Biochemist: The target is a pentapeptide repeat-containing protein from Haemophilus.

Target sequence: MYIAIKDETLNEILEQHEIWVRSNKEQGKQAKFSGYTLANKIISNKDLLEASFYGAALVNTTFENTRLENTDFKDTKAIDANFYNCNLTNSNFSLADLTNANFHNSNILNAKF

Starting minibinder: SQLDSIRDMVKSVGLPVDEELLSKLQEPEKFDIGHFRDEETGLQQSIEVTDAEGKTVTFTRKN

The two are predicted to dock like this:
């Protein structure tokens, strides 16, 4: 079962991850969404380098103009997910359910499925 | 390469990998990729890939 993420919690996780990336991993905290559902959320203009969505639900979740390099999407329920203009280089979608997902204008170089 | 990632995605949903269709695509930095599902069976029926030059190929479940 998934915990519905509140916007306040989502924003805090994203903010801590941004700090984590910009501080070369010395401050902040890596984003980890395991156990959450981000259903119907829109995540735009974020730096999510090396974030983890392992085992999360992303039903009808939209990522726009977002850096998702080396991101872990293993075992995600990503039905109807939309990745618009995202950098997904080296991301891992193994065991993900990508039914009706779209990767419009996104870079999937070396991504695994 | 982007083509290798596309091949892997087509395999992951059990669709046949048609190398002739792959050979028609350019290797741009980004592709427009969509998944299509048959609502009656719940199975992925096709993956449509459109490259940066607007060339489209469709991998389909026919067997």
């Amino acid at each position: 079962m998934y915990i519905a993420i509140k916007d306040e919690t989502l924003n805090e996780i994203l903010e801590q991850h941004e700090i984590w990336v910009r501080s070369n991993k010395e401050q902040g905290k890596q984003a980890k969404f395991s156990g959450y559902t981000l259903a119907n959320k829109i995540i735009s203009n974020k730096d999510l380098l090396e974030a983890s969505f392992y085992g999360a639900a992303l039903v009808n979740t939209t990522f726009e103009n977002t850096r998702l390099e080396n991101t872990d999407f293993k075992d995600t329920k990503a039905i109807d997910a939309n990745f618009y203009n995202c950098n997904l280089t080296n991301s891992n979608f193994s065991l993900a359910d990508l039914t009706n997902a779209n990767f419009h204008n996104s870079n999937i170089l070396n991504a695994k499925f | 390469s982007q083509l290798d990632s596309i091949r892997d995605m087509v395999k992951s949903v059990g669709l046949p990998v048609d190398e002739e269709l792959l050979s028609k695509l350019q290797e741009p930095e980004k592709f427009d990729i969509g998944h299509f599902r048959d609502e009656e069976t719940g199975l992925q029926q096709s993956i449509e890939v459109t490259d940066a030059e607007g060339k489209t190929v469709t991998f389909t479940r026919k067997n």

Structural biologist: Every structure and every gain, loss or tie discussed here is computed rather than measured.

Biochemist: What happens when the binder takes M9F, P28S and G34H together?

Structural biologist: Predicted binding is much stronger, and this candidate becomes the parent. In the first helix, M9 lies against target F103 and F113; F9 also reaches L98, plausibly filling that hydrophobic patch better. Loop position 28 makes no lasting contact either way, and strand position 34 only grazes the target. This candidate alone cannot apportion the credit.

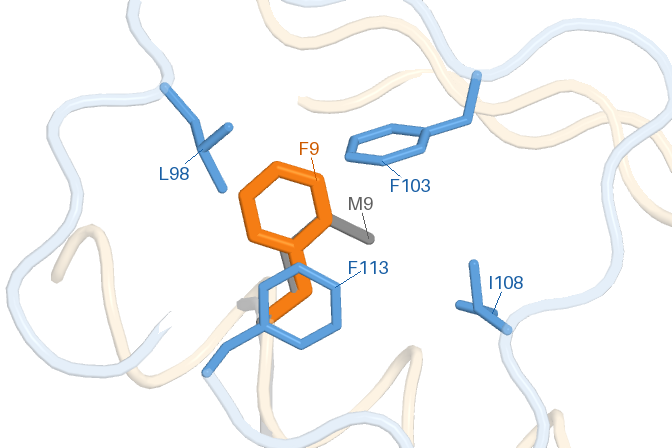
M9F beside target L98, F103, I108 and F113, with the old side chain gray, the new one orange and target residues blue. The close-ups each come from a single predicted structure, whose polar contacts are dashed; some don't hold up in repeat predictions, and the text doesn't count them.

Biochemist: And I33Y, in the first strand?

Structural biologist: The modelled interaction gets far weaker. I33 pairs its backbone with target F103 and nestles against F103 and I108. With tyrosine there is no reliable pose, perhaps because a large, polar-tipped ring fits that hydrophobic space poorly.

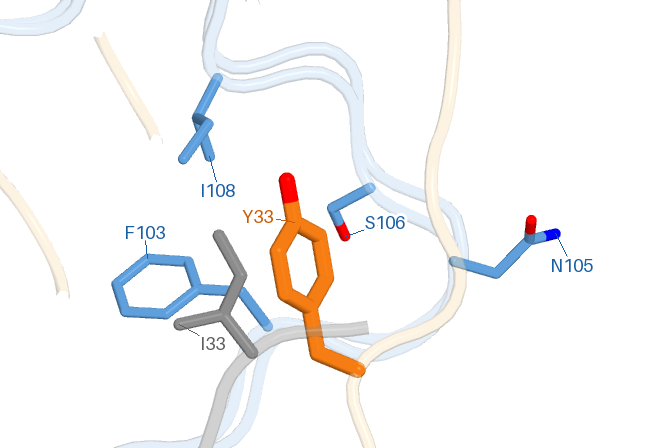
I33Y with target F103, N105, S106 and I108.

Biochemist: What about Q2D, at the start of the first helix?

Structural biologist: It is expected to reduce affinity sharply. Q2 rests against target N107, I108 and L109, hydrogen-bonding to the backbone of I108 and L109. The aspartate candidate cannot be placed with confidence; negative charge may be unwelcome beside those carbonyls and nonpolar side chains.

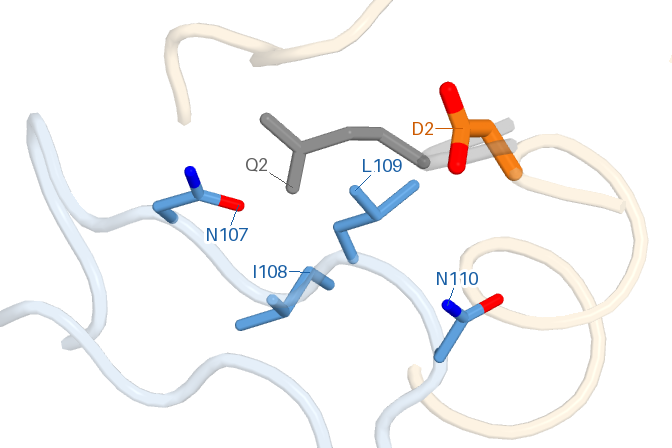
Q2D with target N107, I108, L109 and N110.

Biochemist: Further along that helix, D8Y?

Structural biologist: Predicted binding is weaker. D8 leans on target F113 and hydrogen-bonds to its backbone, whereas tyrosine merely brushes it. The ring apparently cannot make up for the lost bond.

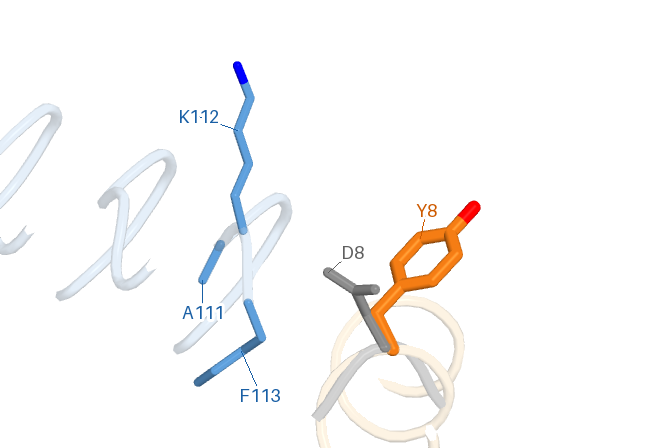
D8Y with target A111, K112 and F113.

Biochemist: What does F9M do by itself?

Structural biologist: The modelled interaction gets much weaker. Methionine keeps target F103 and F113 but loses L98, and binder I33 loses touch with target I108. This isolates position 9 and suggests that the bulky ring helps organize the hydrophobic contacts.

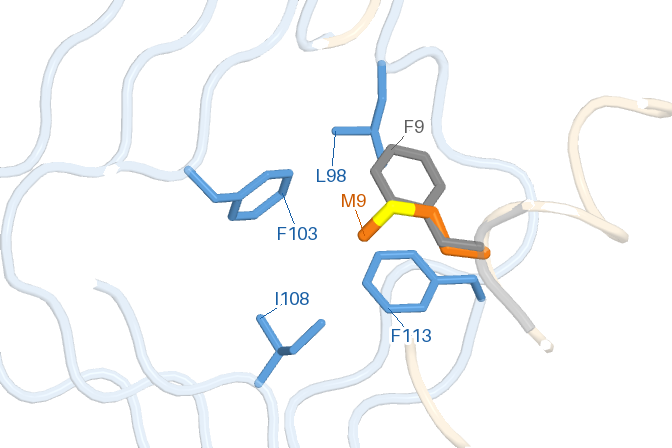
F9M with target L98, F103, I108 and F113.

Biochemist: How does D32S fare, in the first strand?

Structural biologist: It is expected to enhance affinity, so it joins the parent. Serine keeps the hydrogen bond to the backbone of target N105 but gives up aspartate's bonding and packing with H104. Binder E39 gains a hydrogen bond to target N100. Possibly a neutral side chain costs less to shield from water here.

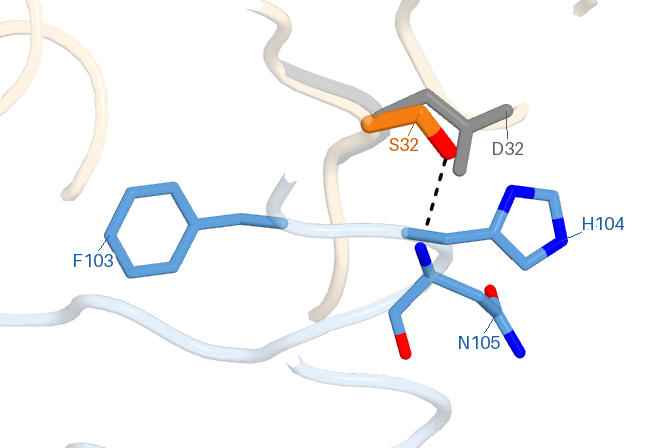
D32S with target F103, H104 and N105.

Biochemist: And K30N, F31S and F36T combined?

Structural biologist: Predicted binding is far weaker, with no dependable pose. In the parent, loop residue K30 hydrogen-bonds to target N85 and lies along N105 and S106. In the strand, F31 pairs its backbone with those same N105 and S106, while F36 skims target N100. The blame cannot be assigned from this candidate.

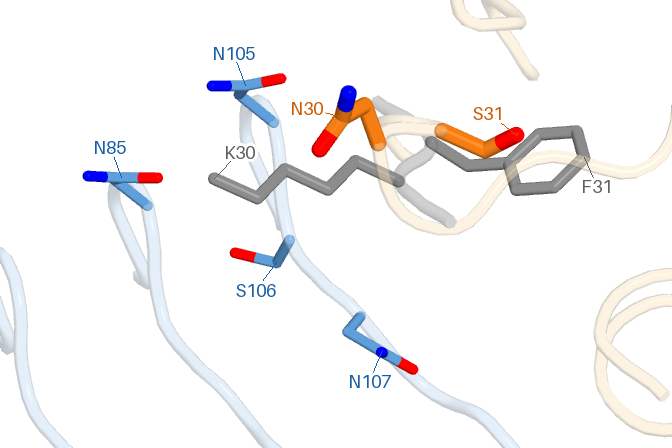
K30N and F31S, laid onto the parent's pose, with target N85, N105, S106 and N107.

Biochemist: What about S1Y, at the binder's amino terminus?

Structural biologist: The modelled interaction gets weaker. Serine lightly touches target L109 and N110, and tyrosine only L109. The ring finds no real packing, but such faint contacts hardly explain the loss.

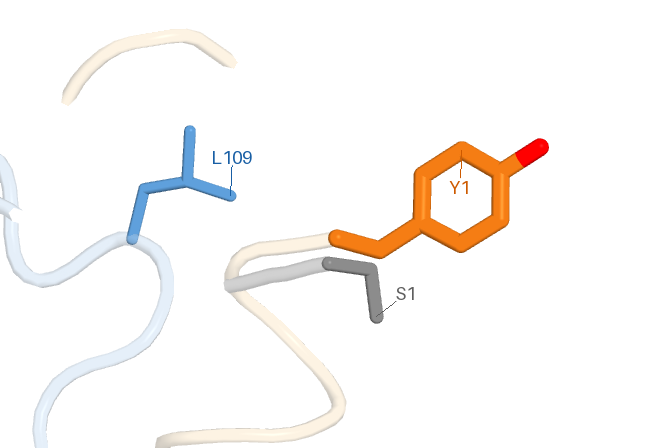
S1Y with target L109.

Biochemist: And E39P, in the loop after the first strand?

Structural biologist: Predicted binding is essentially unchanged, and the parent stays. E39 hydrogen-bonds to target N100 but sits near the similarly charged target D80. Proline has neither interaction, so the lost bond and the relieved repulsion may cancel.

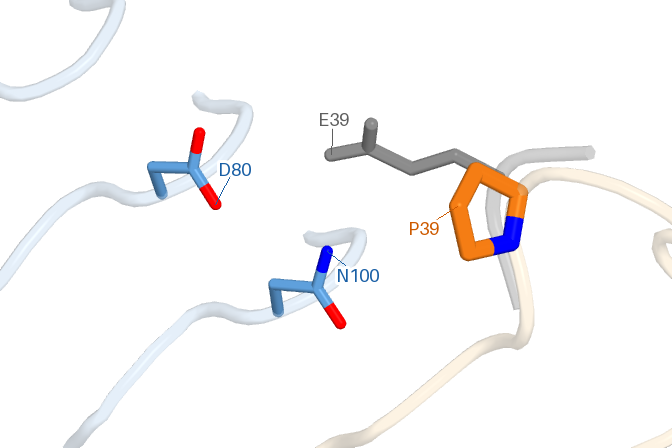
E39P with target D80 and N100.

Biochemist: What comes of D8E, E29L and H34K together?

Structural biologist: They are expected to reduce affinity greatly. E8 loses aspartate's hydrogen bond to target F113, and loop residue L29 loses the backbone bond E29 makes to target N107. K34 gains a bond to the backbone of target N100 and packs against N102, but neighbouring binder H35 loses a bond to that backbone. The losses seem to dominate, though no mutation is isolated.

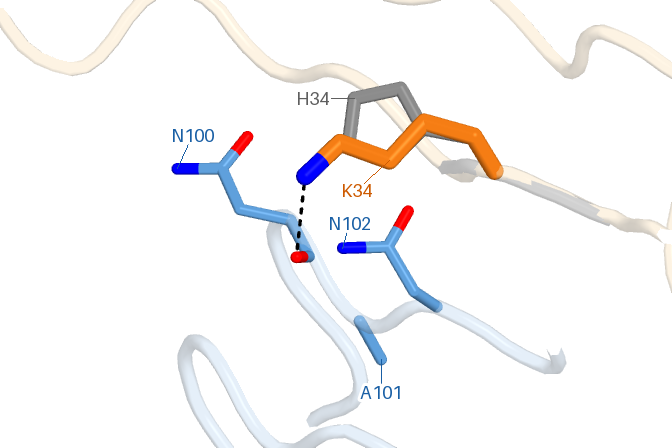
H34K with target N100, A101 and N102.

Biochemist: Back in the first helix, S5D?

Structural biologist: Predicted binding is much weaker. S5 touches target I108 and hydrogen-bonds to the backbone of I108, N110 and A111. Aspartate yields no trustworthy pose. A hydroxyl can both donate and accept hydrogen bonds, whereas a carboxylate only accepts, which probably matters here.

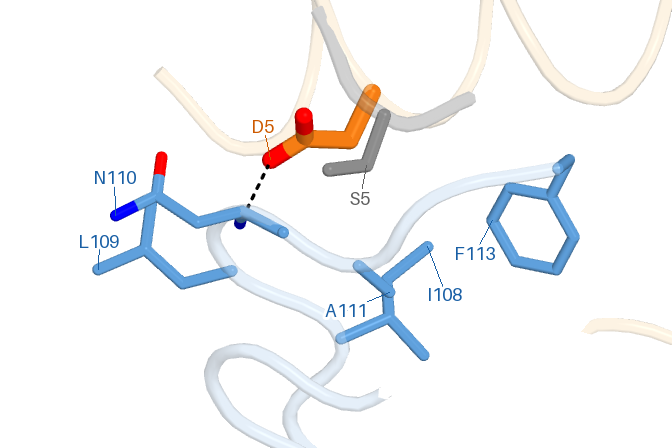
S5D with target I108, L109, N110, A111 and F113.

Biochemist: And the longer acid, S5E?

Structural biologist: The modelled interaction gets far weaker too, again without a reliable pose. Extra reach does not replace serine's bonds to the target backbone. Both acids add bulk and charge, so either property could be responsible.

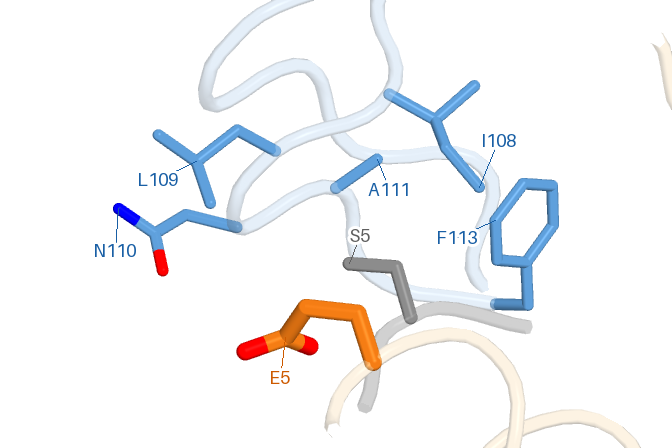
S5E with target I108, L109, N110, A111 and F113.

Biochemist: What does H34Q do, in the first strand?

Structural biologist: Predicted affinity stays about level, so it is not kept. Where histidine makes only glancing contact, glutamine hydrogen-bonds to the backbone of target N100 and A101 and packs against N102. However, binder H35 loses its backbone pairing with target N100, perhaps offsetting those gains.

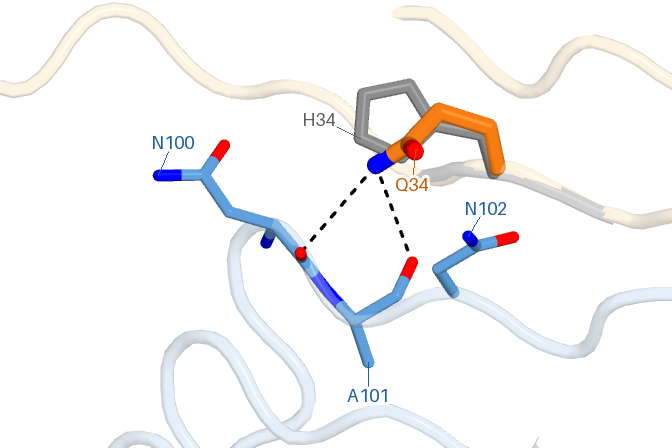
H34Q with target N100, A101 and N102.

Biochemist: How about Q2S?

Structural biologist: Predicted binding is stronger, and this becomes the parent. Serine drops glutamine's hydrogen bonds and touches only target I108. Nearby, binder S1 gains a backbone bond to target N110, I6 meets target I108, and S5 shifts its packing from target I108 to A111. Although binder E29 and E39 lose their bonds, a small residue may let the helix settle better. Given Q2D, it probably also needs to be uncharged.

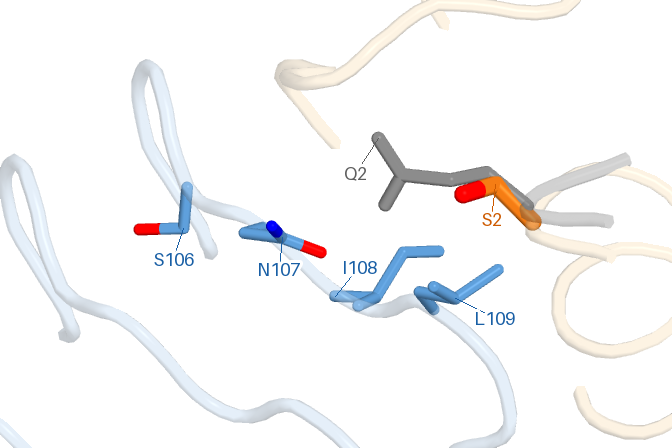
Q2S with target S106, N107, I108 and L109.

Biochemist: And F31S alone?

Structural biologist: It is expected to reduce affinity substantially. Backbone pairing with target N105 and S106 survives, though binder H35 loses its bond to the backbone of target L98. The contacts at position 31 do not explain the drop; the ring may support the binder's own fold.

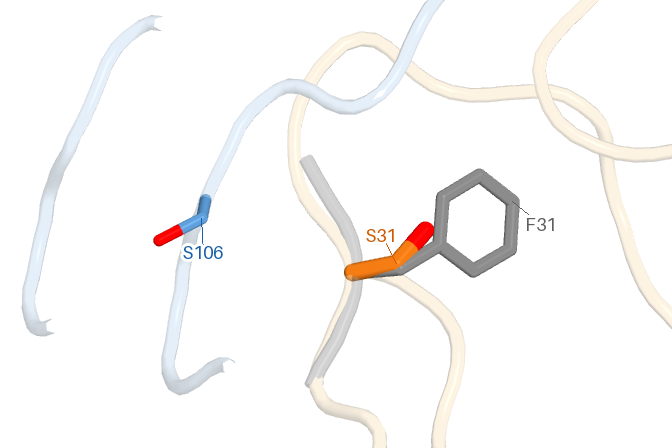
F31S with target S106.

Biochemist: What about D8E, F9M and E29S together?

Structural biologist: The modelled interaction gets much weaker. E8 keeps the hydrogen bond to target F113, and S29 gains a backbone bond to target N107. But M9 loses target L98, and binder H35 loses its bonds to target N100. F9M alone is predicted to be very costly and could account for this, leaving the other mutations' effects uncertain.

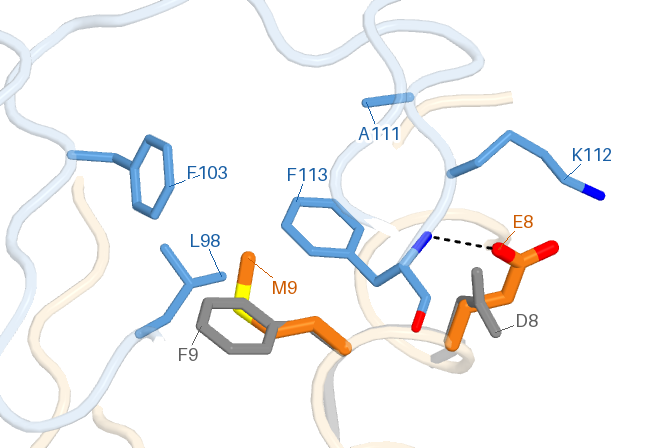
F9M and D8E with target L98, F103, A111, K112 and F113.

Biochemist: And S46T, in the second strand?

Structural biologist: Predicted binding is about the same, and the parent stands. Neither residue makes a persistent contact with the target, so the added methyl group presumably has little to act on.

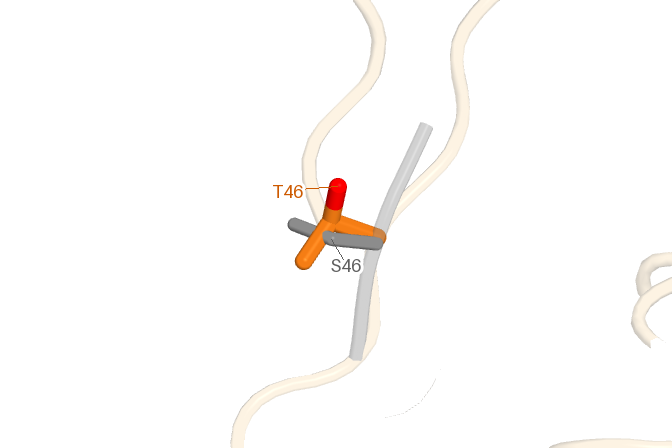
S46T, with no target residue near enough to be drawn.

Biochemist: Which design comes out best overall?

Structural biologist: The one carrying Q2S, M9F, P28S, D32S and G34H. Its interface is confidently modelled, and its predicted binding is far stronger than the starting design's.

Final sequence: SSLDSIRDFVKSVGLPVDEELLSKLQESEKFSIHHFRDEETGLQQSIEVTDAEGKTVTFTRKN

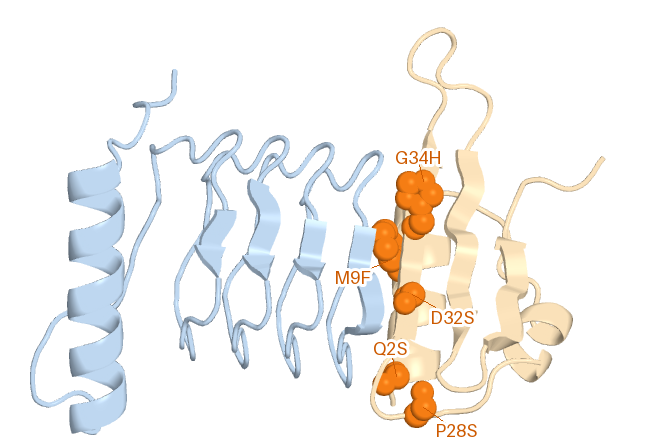
The final complex, with the target pale blue, the binder pale orange and side chains that differ from the start as orange spheres.

Biochemist: So what does this target want from a binder?

Structural biologist: The predictions favor a helix covering its hydrophobic patch, beside a strand that pairs with its backbone. On the helix, that means phenylalanine at 9 against target L98, F103 and F113, a small neutral residue at 2 by target I108, serine at 5 bonding to the target backbone, and aspartate at 8 by target F113.

On the strand, binder F31, I33 and H35 carry the backbone pairing. The predictions favor keeping the ring at 31, serine over aspartate at 32, and isoleucine at 33 against target F103 and I108. Positions 34, 39 and 46 tolerate the single mutations tried.

They disfavor aspartate at 2, either acid at 5, tyrosine at 1, 8 or 33, methionine at 9 and serine at 31. Extra hydrogen bonds alone do not guarantee stronger predicted binding, particularly when they come at a neighbour's expense.